Fitting an antibody Fv to a Micrococcales response regulator

An arginine stands in a short loop between two helices, flanked by aspartates, with an antibody gathered around it. It belongs to the target, a DNA-binding response regulator from Micrococcales, possibly a single domain of that protein.

Target sequence: MNPHLQLPALSERETEVLQQLGRGKSNAEIAHALHLAPGTVKIHLGSIMAKWDVRDRVQVVLLAAKAGLIRLS

Starting Fv: VH: QVQLVESGGGVVQPGRSLRLSCAASGFTFSSYMMHWVRQTPDRGLEWVAIIGKRGIQTFYADSVKGRFTISRDNYKNTLYLQMNSLRAEDTAVYFCARDSTTREIPSVLDYWGQGTLVTVSS VL: DIQMTQSPSTLSASVGDRVTITCRASQSVEDDLAWYQQKPGKAPKLLIYKASNLLTGVPSRFSGSGSGTEFTLTISGLQPDDFVTYYCLQTYASETFGQGTKVEIK

All structures and outcomes here are model predictions, not experimental results. HC and LC mark the binder's heavy and light chains, each numbered sequentially; residues without a chain label are the target's.

At the start, that arginine, R55, forms a salt bridge with HC D99 and rests against HC M33, I50 and S107. Farther out, LC E30, D31 and D32 pair with K42. Each design edits the parent sequence, the best so far, and is compared with it.

1. The edits are K to R at HC position 53 and A to P at LC position 93. HC K53 lies against D53 and makes a backbone hydrogen bond to it; LC A93 touches R57. The design is predicted to be a poorer binder than the parent sequence. No reliable pose emerges. Proline may constrain the LC loop unfavorably, but the edits cannot be separated here.

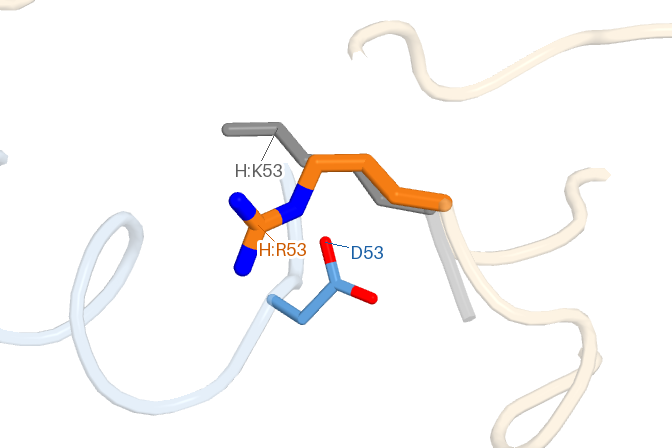
HC K to R at position 53 near target D53, overlaid on the parent's pose, with old side chains gray, new ones orange and target residues blue. In every panel, a dashed line is a polar contact in that particular model; the discussion ignores those that don't recur across predictions.

2. K to R at HC position 53, beside D53, now accompanies Y to W at LC position 92. The tyrosine touches and hydrogen-bonds to both N27 and R57. The edits render the modelled binder far less sticky, with no dependable pose. Tryptophan lacks the tyrosine hydroxyl, which may matter in these surroundings.

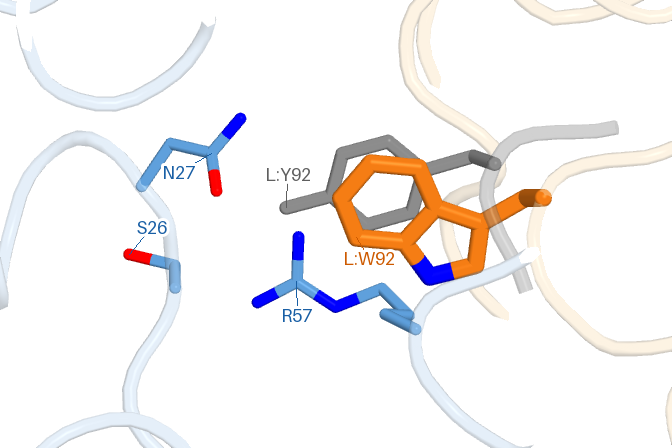
LC Y to W at position 92, with target S26, N27 and R57.

3. K to R at HC position 53, again beside D53, joins T to F at HC position 102, where threonine has no lasting contact. Predicted affinity rises, and this becomes the parent sequence. HC R53 adds a salt bridge to D53 and a hydrogen bond to the A50 backbone, while HC F102 settles on M49 and A50. Arginine's broad charged tip and phenylalanine's nonpolar face both plausibly contribute.

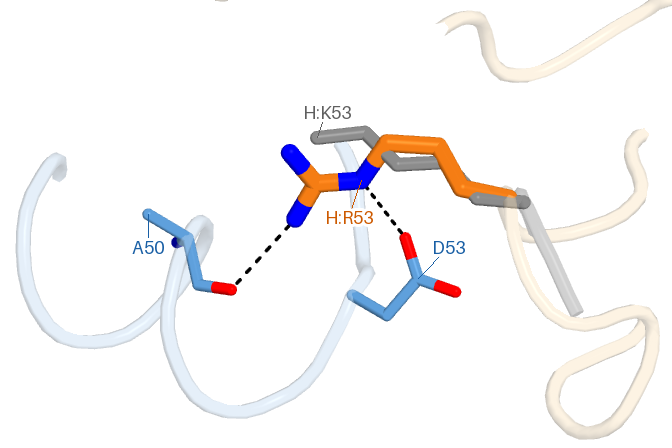
HC K to R at position 53, with target A50 and D53.

4. The edits are F to V at HC position 59 and S to Y at LC position 94. The phenylalanine covers V54, Q59 and L62; the serine makes a backbone hydrogen bond to D56. The prediction is reduced binding. LC Y94 keeps that bond and reaches V58, but HC V59 retains only Q59. The lost hydrophobic cover probably outweighs the addition.

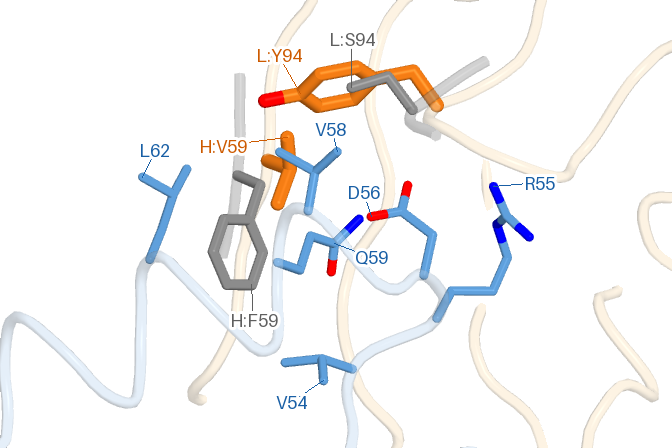
LC S to Y at position 94 and HC F to V at position 59, with target V54, R55, D56, V58, Q59 and L62.

5. Y to W at LC position 92 is combined with S to Y at LC position 94. In this parent the tyrosine touches and hydrogen-bonds to R57, and the serine bonds to D56. Binding is expected to weaken greatly. Without a credible pose, contacts cannot say why this loop accepts the two larger rings so poorly here.

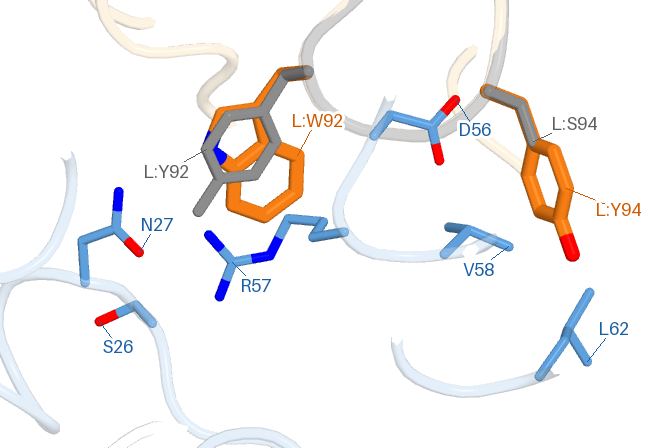
LC Y to W at position 92 and S to Y at position 94, overlaid on the parent's pose, near target N27, D56, R57 and V58.

6. F to V at HC position 59 comes with Y to W at LC position 92, replacing the rings on V54, Q59 and L62 and on R57, respectively. The predicted result is a poorer binder. The valine reaches only Q59, the tryptophan meets R57 without a hydrogen bond, and LC E30 stops packing against N27. New contacts to R55 from HC T101 and LC S94 and E95 apparently do not compensate.

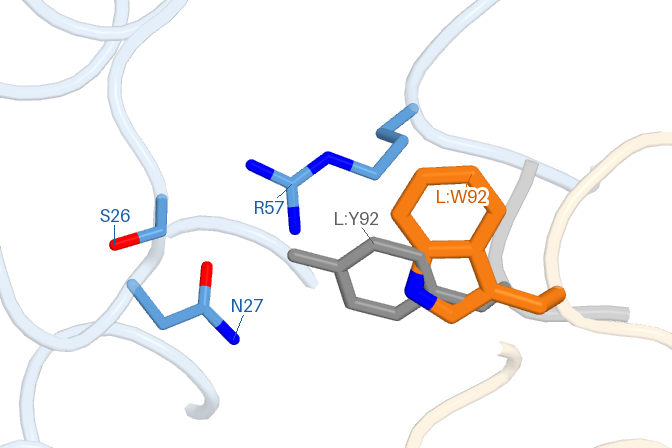
LC Y to W at position 92, beside target S26, N27 and R57.

7. The LC receives E to S at position 30, A to I at 93, S to R at 94 and E to L at 95. The old residues respectively engage N27 and K42, touch R57, bond to D56, and place a negative charge near D56. The modelled binder becomes much less sticky and has no trustworthy pose. Removing a salt bridge or adding arginine near R57 could hurt, but no edit is isolated.

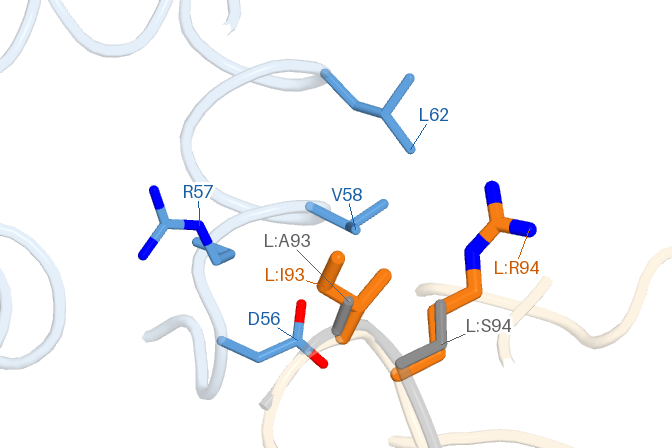
LC A to I at position 93 and S to R at position 94, overlaid on the parent's pose, with target D56, R57, V58 and L62.

8. The edits are R to Y at HC positions 53 and 54. The first arginine bonds to D53 and the A50 backbone; the second only grazes D53. Predicted affinity falls sharply, and the pose is unresolved. Neutral tyrosines cannot form a salt bridge with D53, a likely cause.

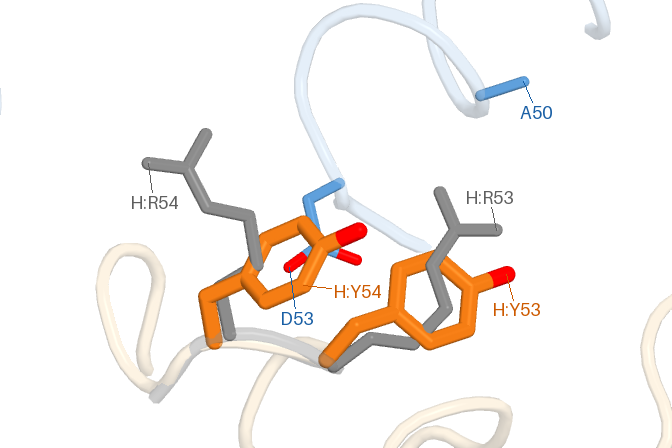
HC R to Y at positions 53 and 54, overlaid on the parent's pose, with target A50 and D53.

9. The HC takes R to G at position 53 and F to M at 59; the LC takes T to H at 91 and Y to I at 92. The originals respectively hold A50 and D53, cover V54, Q59 and L62, skim R55 and D56, and bond to R57. The prediction is greatly reduced binding, with no settled pose. Disturbing so many anchors together is probably too much.

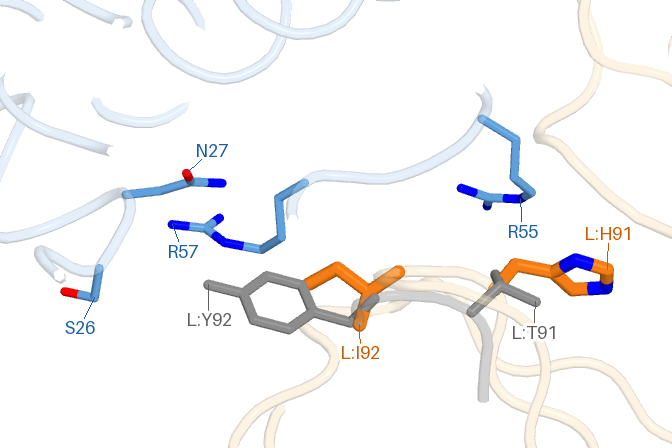
LC Y to I at position 92 and T to H at position 91, overlaid on the parent's pose, with target S26, N27, R55 and R57.

10. The HC edits are F to Y at position 59, on the V54 patch, and V to A at 108, which has no regular contact. The LC edits are E to Y at 30, which engages N27 and K42, and Y to F at 92, which bonds to R57. Binding is expected to weaken severely, and no firm pose is found. Lost polar bonds or a hydroxyl on the hydrophobic patch could be responsible.

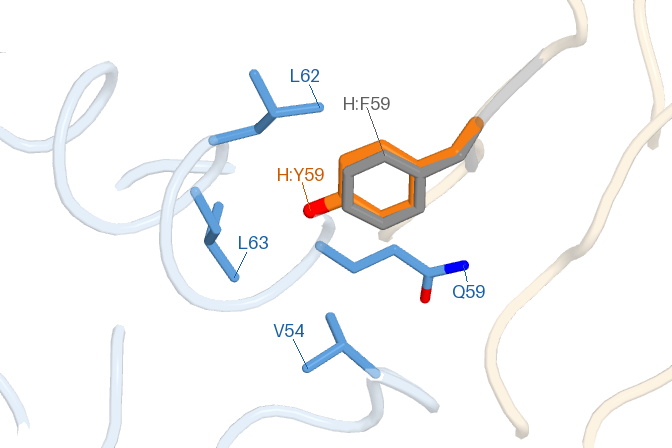
HC F to Y at position 59, overlaid on the parent's pose, with target V54, Q59, L62 and L63.

11. F to N at HC position 102 replaces the ring on M49 and A50. The LC takes Y to W at 92, on R57; S to Y at 94, bonded to D56; and E to L at 95, near D56. This is predicted to be a better binder and becomes the parent sequence. LC W92 stays on R57, LC Y94 adds V58 and Q59, LC L95 lies against R55, and HC T101 hydrogen-bonds to R55. Meanwhile HC N102 only brushes G46 and A50, LC E30 leaves N27, and LC D31 loses K42. Only the leucine and asparagine distinguish this from design 5; relief of repulsion from D56 is the likelier explanation.

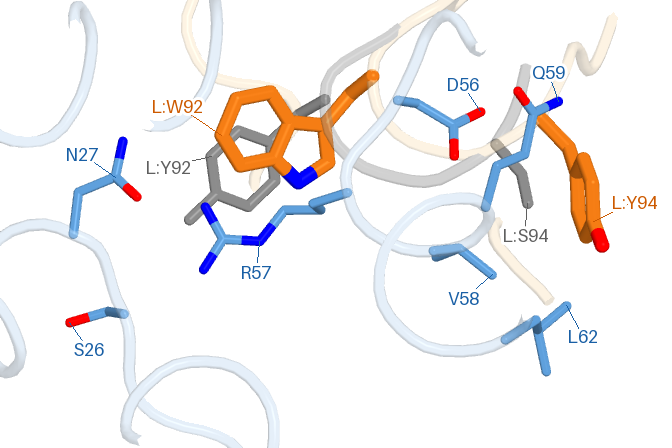
LC Y to W at position 92 and S to Y at position 94, near target N27, D56, R57, V58 and Q59.

12. The HC edits are F to V at position 59, now covering V54, Q59, L62 and L63, and N to F at position 102, which brushes G46 and A50. The modelled binder turns far less sticky. It docks differently, with HC V59 grazing G46 and A50 and HC F102 lacking a stable partner. The ring at HC position 59 may help fix the orientation.

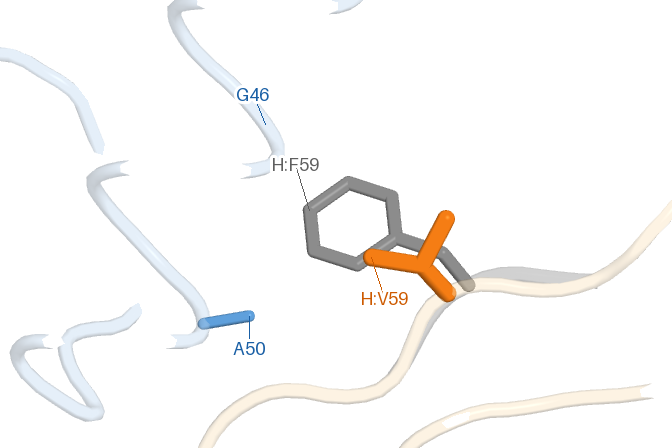
HC F to V at position 59, with the parent laid onto the new pose, near target G46 and A50.

13. F to V at HC position 59, on the same patch, accompanies R to T at HC position 103, which has no persistent contact. Predicted affinity drops. The valine keeps only Q59, which LC Y94 no longer touches, although HC R53 regains the A50 backbone and LC D31 regains K42. Valine again seems too small for this surface.

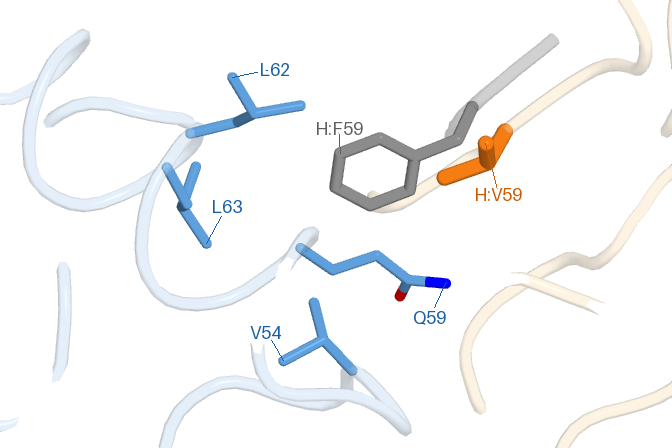
HC F to V at position 59, with target V54, Q59, L62 and L63.

14. The HC takes R to L at position 53, salt-bridged to D53, and N to V at position 102, lightly touching G46 and A50. The prediction is much reduced binding, without a convincing pose. As in designs 8 and 9, losing the positive charge beside D53 is a probable factor.

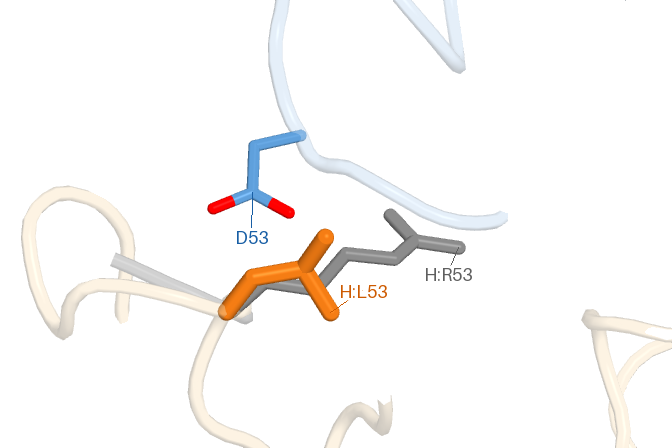
HC R to L at position 53, overlaid on the parent's pose, with target D53.

15. The edits are T to R at HC position 101 and L to V at LC position 95. Both originals lie against R55, and the threonine hydrogen-bonds to it. Binding is expected to weaken substantially. Neither replacement keeps a steady contact. The new arginine may repel R55, and valine may fall short of it.

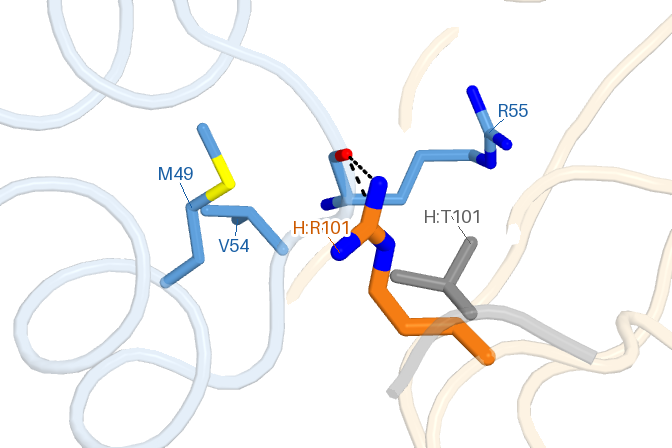
HC T to R at position 101, with target M49, V54 and R55.

16. D to E at HC position 99 joins T to I at LC position 91. The aspartate forms a salt bridge with R55, and the threonine a backbone hydrogen bond. The design is predicted to be a far poorer binder. Both bonds survive and the glutamate also packs against R55, but the pose shifts and HC T101 loses R55. The space around this arginine appears too snug for the added bulk.

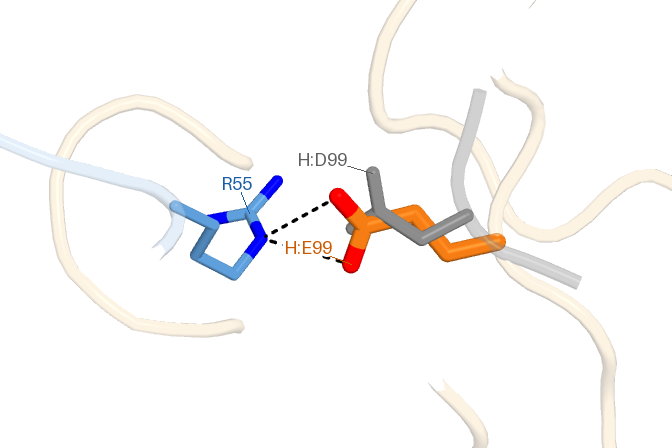
HC D to E at position 99, with target R55.

17. The HC edits are N to F at position 102, which skims G46 and A50, and R to T at position 103, which has no consistent partner. The modelled binder becomes stickier, and the edits are kept. HC F102 covers M49 and A50, and HC R53 recovers the A50 backbone, though HC M33 leaves D53 and HC T101 loses its hydrogen bond to R55. HC T103 makes no steady contact, so the restored hydrophobic packing is the more visible explanation.

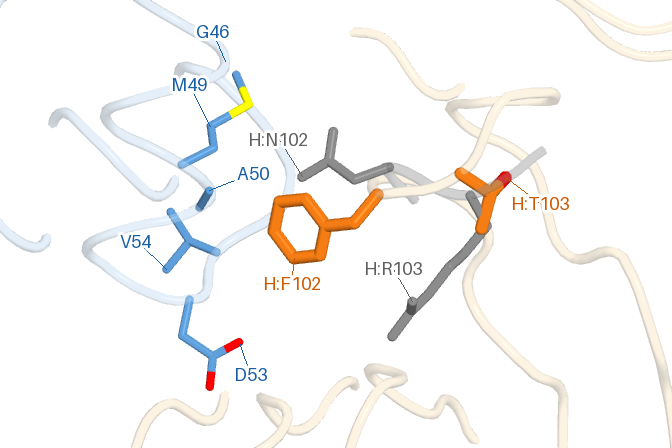
HC N to F at position 102 and R to T at position 103, with target G46, M49, A50, D53 and V54.

Design 17 is the best overall, predicted to bind far better than the start, with moderate confidence in its interface. It carries the edits to HC R53, F102 and T103 and to LC W92, Y94 and L95.

Final sequence: VH: QVQLVESGGGVVQPGRSLRLSCAASGFTFSSYMMHWVRQTPDRGLEWVAIIGRRGIQTFYADSVKGRFTISRDNYKNTLYLQMNSLRAEDTAVYFCARDSTFTEIPSVLDYWGQGTLVTVSS VL: DIQMTQSPSTLSASVGDRVTITCRASQSVEDDLAWYQQKPGKAPKLLIYKASNLLTGVPSRFSGSGSGTEFTLTISGLQPDDFVTYYCLQTWAYLTFGQGTKVEIK

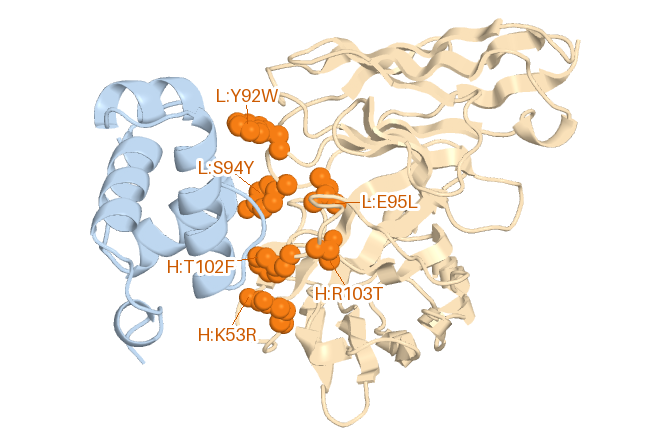
The final complex, with the target pale blue, the binder pale orange and side chains that differ from the start as orange spheres.

The predictions favor a close enclosure for R55: a short acid at HC position 99, small threonines at HC 101 and LC 91, leucine at LC 95, and nonpolar walls from HC M33 and I50. D53 suits positive charge, supplied by HC R53 and R54. Phenylalanines suit the two largely hydrophobic patches, HC F59 on V54, Q59 and L63, and HC F102 on M49 and A50. LC W92 on R57 and LC Y94 on V58 and Q59 are favored only in the designs that also carry LC L95.

Because the edits come in groups, each preference is an inference. The predictions argue against shrinking HC F59, neutralizing HC R53, crowding R55 or bringing positive charge toward it, and probably against leaving an acid beside D56.